The target is a toxin-antitoxin system toxin component from Actinomycetes, possibly a single domain of it.

Target sequence: MIVDMPEEFFDYLDRLEAKVTAGDVHSIKVLAHVVAALADLAALEVPPTEDTPGLKRVRQSRRYQVWRTAHPYDPGVAVRVICWFPPNSDTVVVTLLAADKARMGDVFYSSVGPRADAAIDRWISETEGGTSDD

Starting binder: DEVEEEEEEIMEEIEELMEEIEELEDSEESELVRQLLEKVRELFREYRRRRRSGSSSMSPRSIRFMLKLFRLMLMIIRILIKAIIIKQKKRKQ

Co-folded model of the target and the binder:
Amino acid sequence: MIVDMPEEFFDYLDRLEAKVTAGDVHSIKVLAHVVAALADLAALEVPPTEDTPGLKRVRQSRRYQVWRTAHPYDPGVAVRVICWFPPNSDTVVVTLLAADKARMGDVFYSSVGPRADAAIDRWISETEGGTSDD
Amino acid sequence: DEVEEEEEEIMEEIEELMEEIEELEDSEESELVRQLLEKVRELFREYRRRRRSGSSSMSPRSIRFMLKLFRLMLMIIRILIKAIIIKQKKRKQ
């Protein structure tokens, strides 16, 4: 599938890349896990219709049903990608990315629904509007 | 076309890294990196096939993101190769 995201996540990736270039070991591990999760989304042929070991529905979804990538086992590094599959599309949209969810488990998920909905609304505005006046 | 030029640069980097891996001593680490790079090459070929065929609806932004994703994958692979080279040089001293 094609992977896309709201503009704000390009800035996050640029900042993470800068830390990796500077030799920060934690950032290297985070980037490797982020890239692996995004590569798994890119390798999908079709949107999921049910939970799989690598991709599960988020119970806290509200307006849009969002999905989460598997949490890789790596001490001190927890990467979770929250994504949405627009209807009738070969695109998967990254809505949220958590790089340290081990300490924010319950708190992170209590806000996932509204935060994902807001990110999806921003992405829709950025891709469907074609104008900047809104 | 800037997209075509960037894609050719990514292919050239993949080929360069393949050659660098072939120069490493055989090890569990060098074999793992070889398999990872082969996977990246397969994903990149599939991406180009989709983009060129026109059967996928790719926006300019999604193209830019996919190219950034491939460059980040290759950056990680280059870091791993550099670490392997350093480790193998220490054993020869």

All structures and binding outcomes described here come from computation, not from measurement.

## Step 1: Positions 56, 61, 69 and 75

Q: How does the starting binder respond to S56T in a loop, together with R61S, L69F and M75L in helix 3?

A: The set is disfavored by the calculation, and the starting design remains the current lead. Position 56 loses its hydrogen bond to target D90, and position 61 its salt bridges to target D4 and E126. F69 keeps target L38 but loses V35, while L75 keeps target E17 but loses V20 and T21. Any of these losses could contribute.

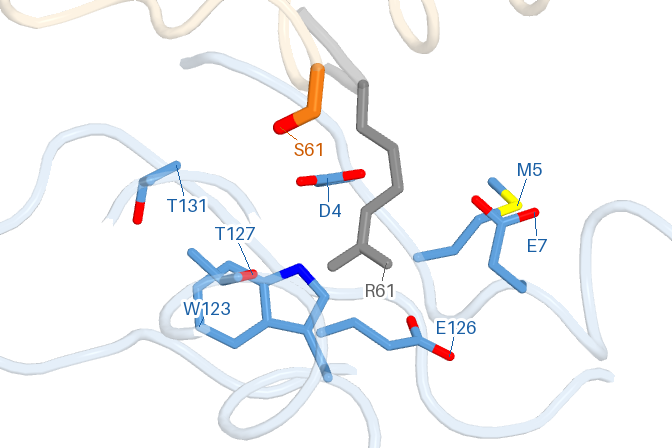
R61S near target D4, E7 and E126, with the old side chain gray, the new one orange and target residues blue. Dashes in these pictures mark polar contacts in a single prediction; the text follows the consensus of the predictions, so the two can differ.

## Step 2: Position 80

Q: What does L80F do in helix 3?

A: It is predicted to boost binding and joins the current lead. L80 has no stable contact, and the larger phenylalanine only grazes target A32. Elsewhere, binder K39 gains a salt bridge to target D40, so the benefit may be indirect.

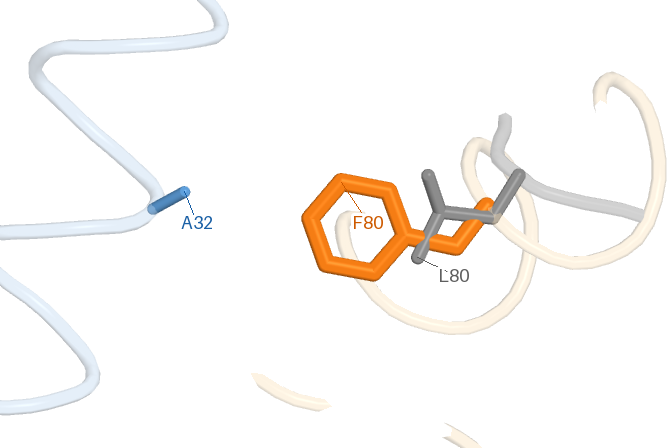
L80F beside target A32.

## Step 3: Positions 43 and 65

Q: What follows from pairing L43I in helix 2 with F65M in helix 3?

A: The pair outperforms the current lead in silico, and both mutations are kept. Like the leucine, I43 rests against target A39, A42 and A43. M65 retains target M5 and F10 but gives up V3 and L13, and binder R50 now meets target D90. Flexible methionine may fit this greasy patch more comfortably than a rigid ring, but neither mutation is tested alone.

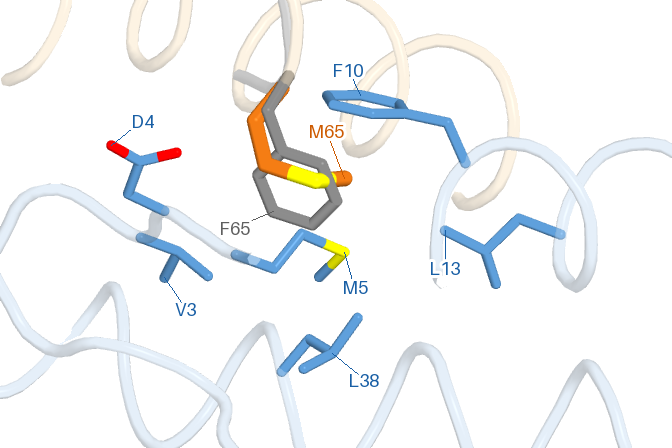
F65M among target V3, M5, F10 and L13.

## Step 4: A hydroxyl at position 80

Q: Does F80Y change the prediction?

A: The calculation is essentially indifferent, so F80 stays. Either ring just brushes target A32, and the added hydroxyl finds no partner on the target. Binder R50 loses its packing against target D90 at no evident cost.

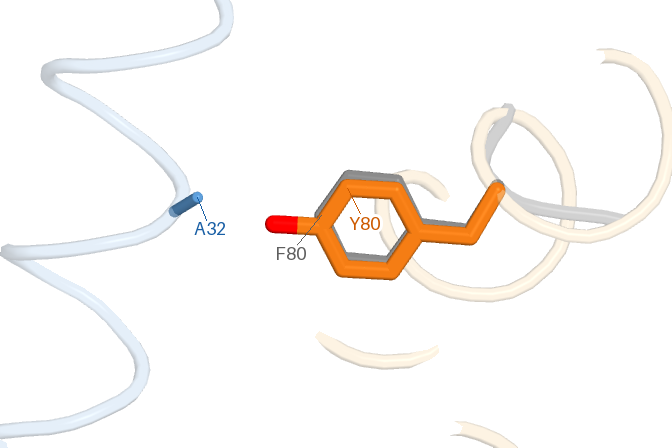
F80Y beside target A32.

## Step 5: Positions 39, 42, 61 and 89

Q: How do K39F and E42R in helix 2 fare alongside R61S and K89A in helix 3?

A: Predicted binding is about the same, and none is adopted. F39 trades a salt bridge to target D40 for packing on target A39 and A43. S61 replaces arginine's salt bridges to target E7 and E126 with a hydrogen bond to D4. Binder positions 42 and 89 have no lasting contact before or after. Gains and losses may cancel.

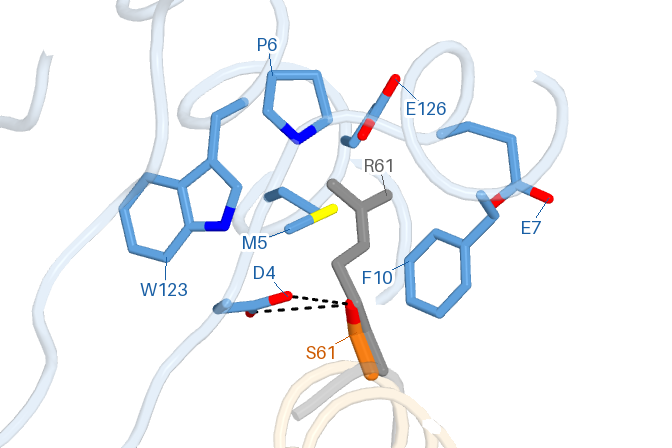
R61S near target D4, E7 and E126.

## Step 6: Position 61

Q: What happens with R61Y alone, in helix 3?

A: This mutation is expected to hurt, and R61 is retained. Arginine's positive charge suits the acidic patch of target D4, E7 and E126. Neutral tyrosine merely lies against E7. The likely problem is that it gives up the salt bridges without making the hydrogen bond that serine can offer D4.

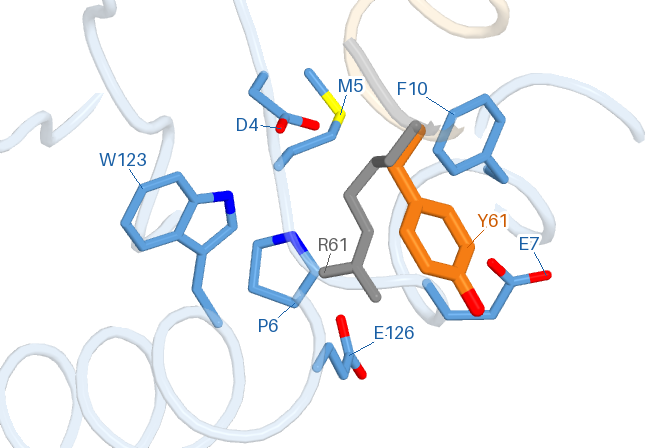
R61Y near target D4, E7 and E126.

## Step 7: Positions 57, 61, 64 and 69

Q: What is the effect of S57Y in the loop with R61A, R64K and L69T in helix 3?

A: The combination underperforms badly in silico and is dropped. The binder shifts on the target, and positions 57, 61 and 64 all disengage. Lysine preserves the charge of R64, yet keeps neither its salt bridge to target E7 nor its packing on F10. The smaller, polar T69 hydrogen bonds to the backbone of target V3 but loses L38. With the whole pose moving, no single mutation can be blamed.

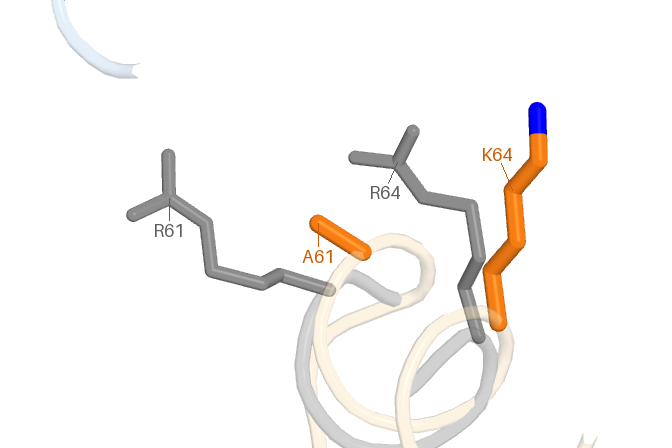
R61A and R64K, with the old binder laid onto the new pose and no target residue close enough to draw.

## Step 8: Positions 58 and 66

Q: How does the binder take M58L in the loop plus M66I in helix 3?

A: The pair is predicted to diminish binding sharply, so both methionines stay. L58 still touches target I2, whereas I66 keeps I2 but loses target V3. Binder R64 also lets go of target E7 and F10. Shorter, branched isoleucine may lack the reach needed at position 66, although M58L could share responsibility.

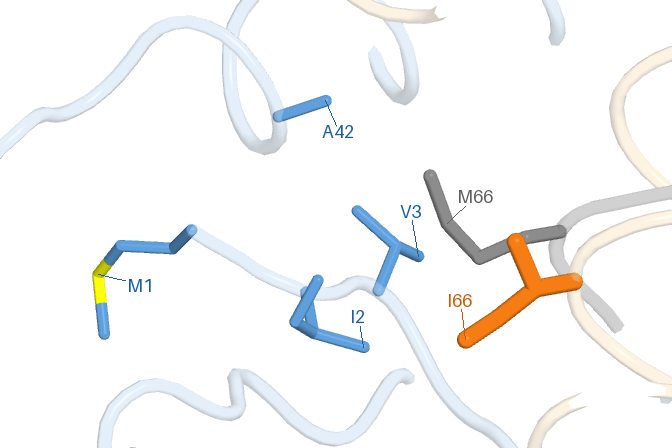
M66I near target I2, V3 and A42.

## Step 9: Positions 50, 61, 65 and 72

Q: What comes of R50M in helix 2 with R61Q, M65F and L72Y in helix 3?

A: The calculation strongly disfavors them, and the current lead stands. M50 still meets target I2 but cannot form arginine's salt bridge to D90, and Q61 makes no stable contact. F65 loses target M5. Y72 gains a hydrogen bond to target E17 but loses L31, while binder K68 loses its salt bridge to E17. The new hydrogen bond apparently cannot repay so much lost charge pairing and packing.

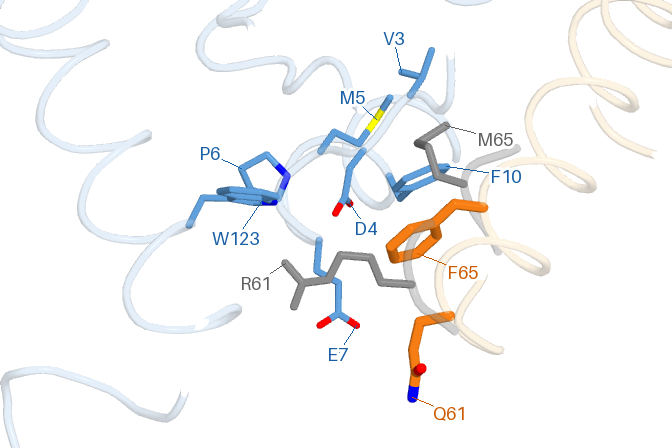
R61Q and M65F near target D4, M5, E7 and F10.

## Step 10: Position 43

Q: What does I43E do in helix 2?

A: It is expected to hurt considerably and is rejected. Isoleucine covers target A39, A42 and A43, whereas glutamate touches only A43. The salt bridge from binder K39 to target D40 disappears too. A charged group is probably a poor match for these alanine methyls, especially a negative one with target D40 nearby.

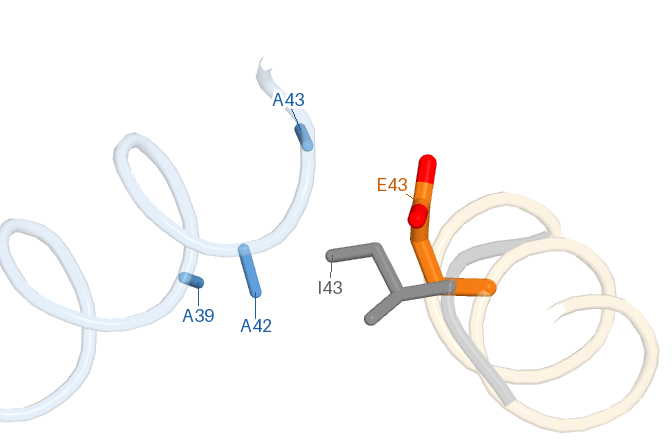
I43E beside target A39, A42 and A43.

## Step 11: Positions 43, 68, 71 and 79

Q: How does I43R in helix 2 perform with K68R, R71Q and I79V in helix 3?

A: This set falls far short of the current lead in silico and is discarded. R43 only skims target A39 and A43, and the bridge from binder K39 to target D40 is lost again. R68 preserves the salt bridges to target D14 and E17, V79 still meets target I28, and position 71 remains unengaged. I43R is the main suspect, since the opposite charge there is also disfavored, but it is not isolated.

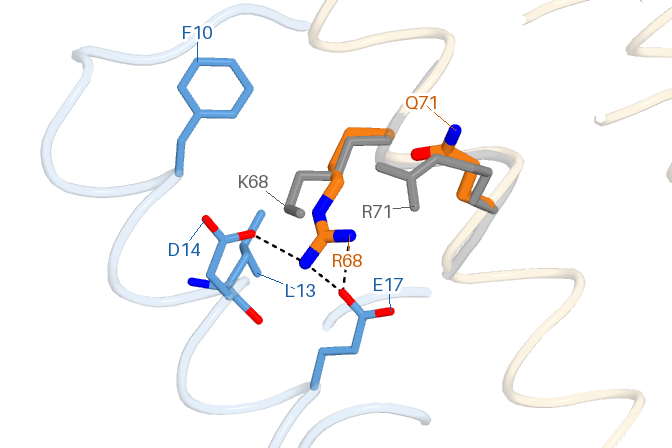
K68R and R71Q near target L13, D14 and E17.

## Step 12: Positions 58, 59, 61 and 62

Q: What results from M58I and S59T in the loop, with R61S and S62G early in helix 3?

A: The group is favored by the calculation, and all four enter the current lead. I58 maintains the contact with target I2. Where S59 only grazes target D4, T59 hydrogen bonds to it and packs against target T127. S61 and the backbone of G62 also hydrogen bond to D4. Small residues may let this turn close around the carboxylate, compensating for arginine's lost salt bridges. Credit belongs to the group, since R61S also appears in sets with worse or unchanged predictions.

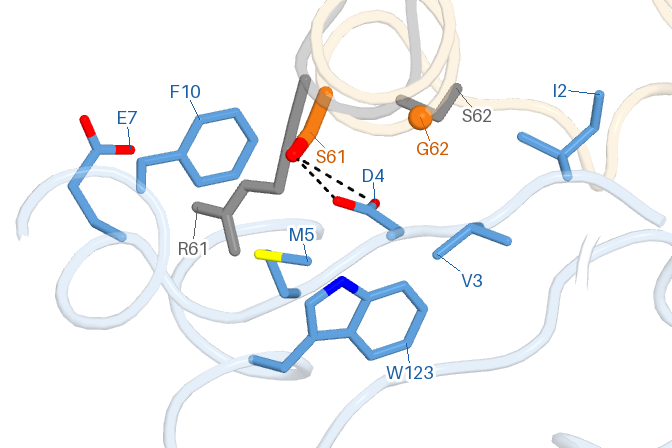
R61S and S62G near target V3, D4, M5 and E7.

## Step 13: Positions 59 and 66

Q: What happens when T59N in the loop accompanies M66W in helix 3?

A: The pair is predicted to diminish binding greatly and is not kept. No reliable bound arrangement emerges, so the new contacts are unknown. In the current lead, T59 engages target D4 and T127, and M66 fits against target I2, V3 and A42. Tryptophan may be too bulky there, or asparagine may upset the turn.

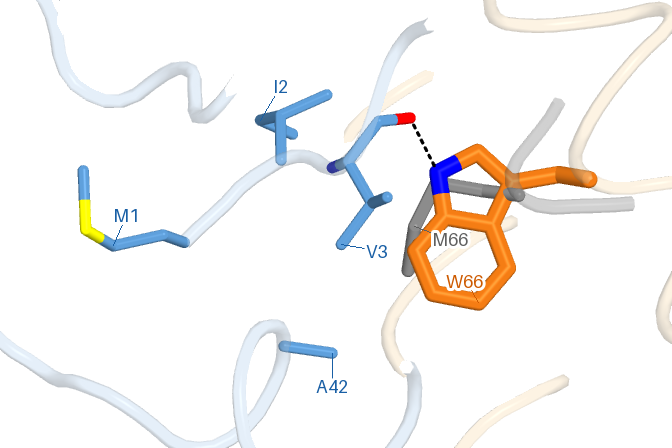
M66W near target I2, V3 and A42.

## Step 14: Positions 30 and 69

Q: How do S30K in helix 2 and L69F in helix 3 compare with the current lead?

A: They come out about level in silico, and neither is adopted. Position 30 makes no stable contact with either side chain. F69 keeps target V35 and L38 and extends to A39, while binder T59 loses target T127. This nonpolar patch seems to accept a ring without rewarding it.

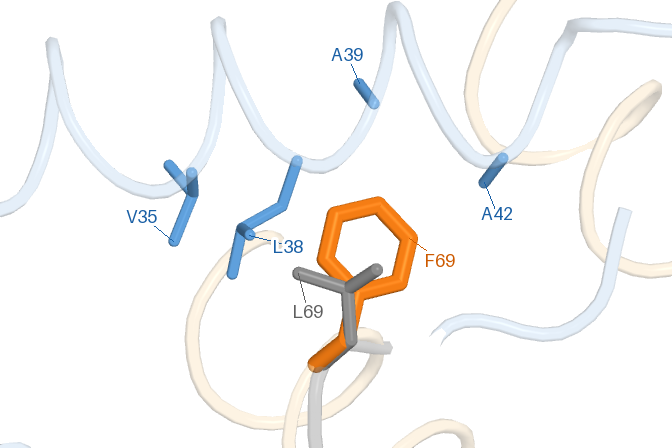
L69F beside target V35, L38 and A39.

## Step 15: Positions 69 and 73

Q: What about L69F with M73H, a turn further along helix 3?

A: The pair is expected neither to help nor to hurt, leaving the current lead unchanged. F69 again adds target A39, and H73 touches target V35 just as methionine does. Binder Y47 loses target I2, and binder R50 loses target M1. Position 73 appears to tolerate a more polar side chain, at least alongside F69.

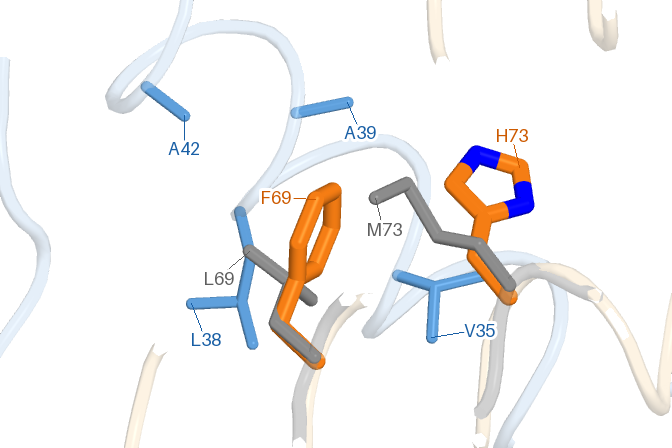
L69F and M73H near target V35, L38 and A39.

## Step 16: Position 75

Q: What does M75L do on its own in helix 3?

A: Predicted binding hardly changes, so M75 stays. Leucine keeps target V20 but loses E17, while binder L72 picks up target L13. Either nonpolar residue seems adequate, which hints that M75L is not the main liability in step 1.

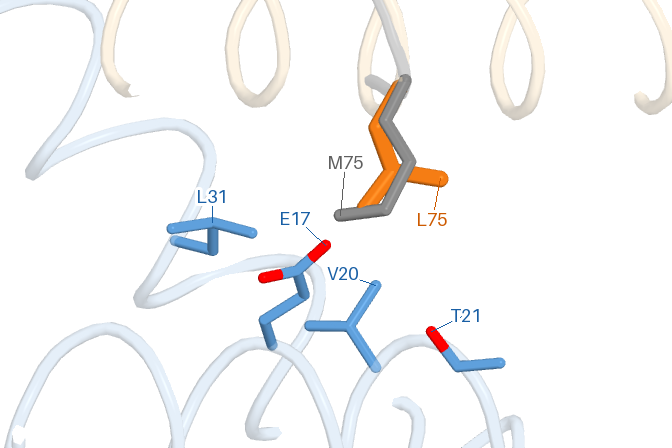
M75L near target E17, V20 and T21.

## What the target wants

The best design comes from step 12 and carries L43I, M58I, S59T, R61S, S62G, F65M and L80F. It far outperforms the starting binder in silico, with a confidently modelled interface.

Final binder: DEVEEEEEEIMEEIEELMEEIEELEDSEESELVRQLLEKVREIFREYRRRRRSGSSSITPSGIRMMLKLFRLMLMIIRIFIKAIIIKQKKRKQ

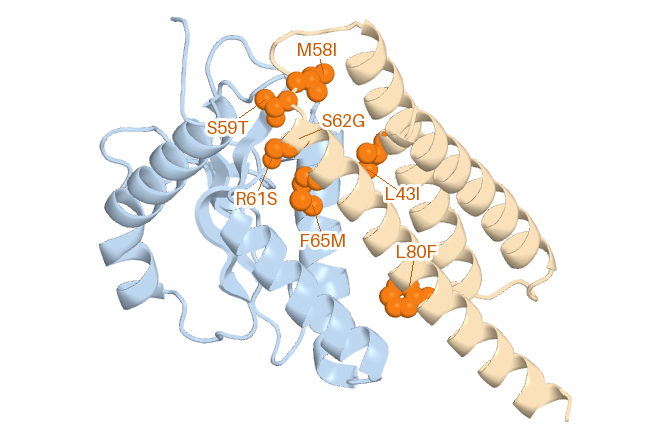
The final complex, with the target pale blue, the binder pale orange and side chains that differ from the start as orange spheres.

The predictions favor a nonpolar face along binder helix 3. M65 and M66 cover the target's N-terminal residues, L69 lies on target V35 and L38, and L72 and I76 meet target L31. Binder I43 covers the target's alanine patch, and phenylalanine or tyrosine suits peripheral position 80. Positions 69, 73 and 75 allow some variation.

Around this core, the favored design answers the target's acidic residues. Binder K39 pairs with target D40, R50 with D90, R64 with E7, and K68 with D14 and E17. Target D4 is best served by hydrogen bonds from the small binder residues T59, S61 and G62 together.

The calculations argue against glutamate, and probably any charge, at binder position 43, and against tyrosine at 61. Replacing M66 with a branched or bulky residue, or giving up R50 or R64, also looks risky, though that evidence comes only from combined mutations.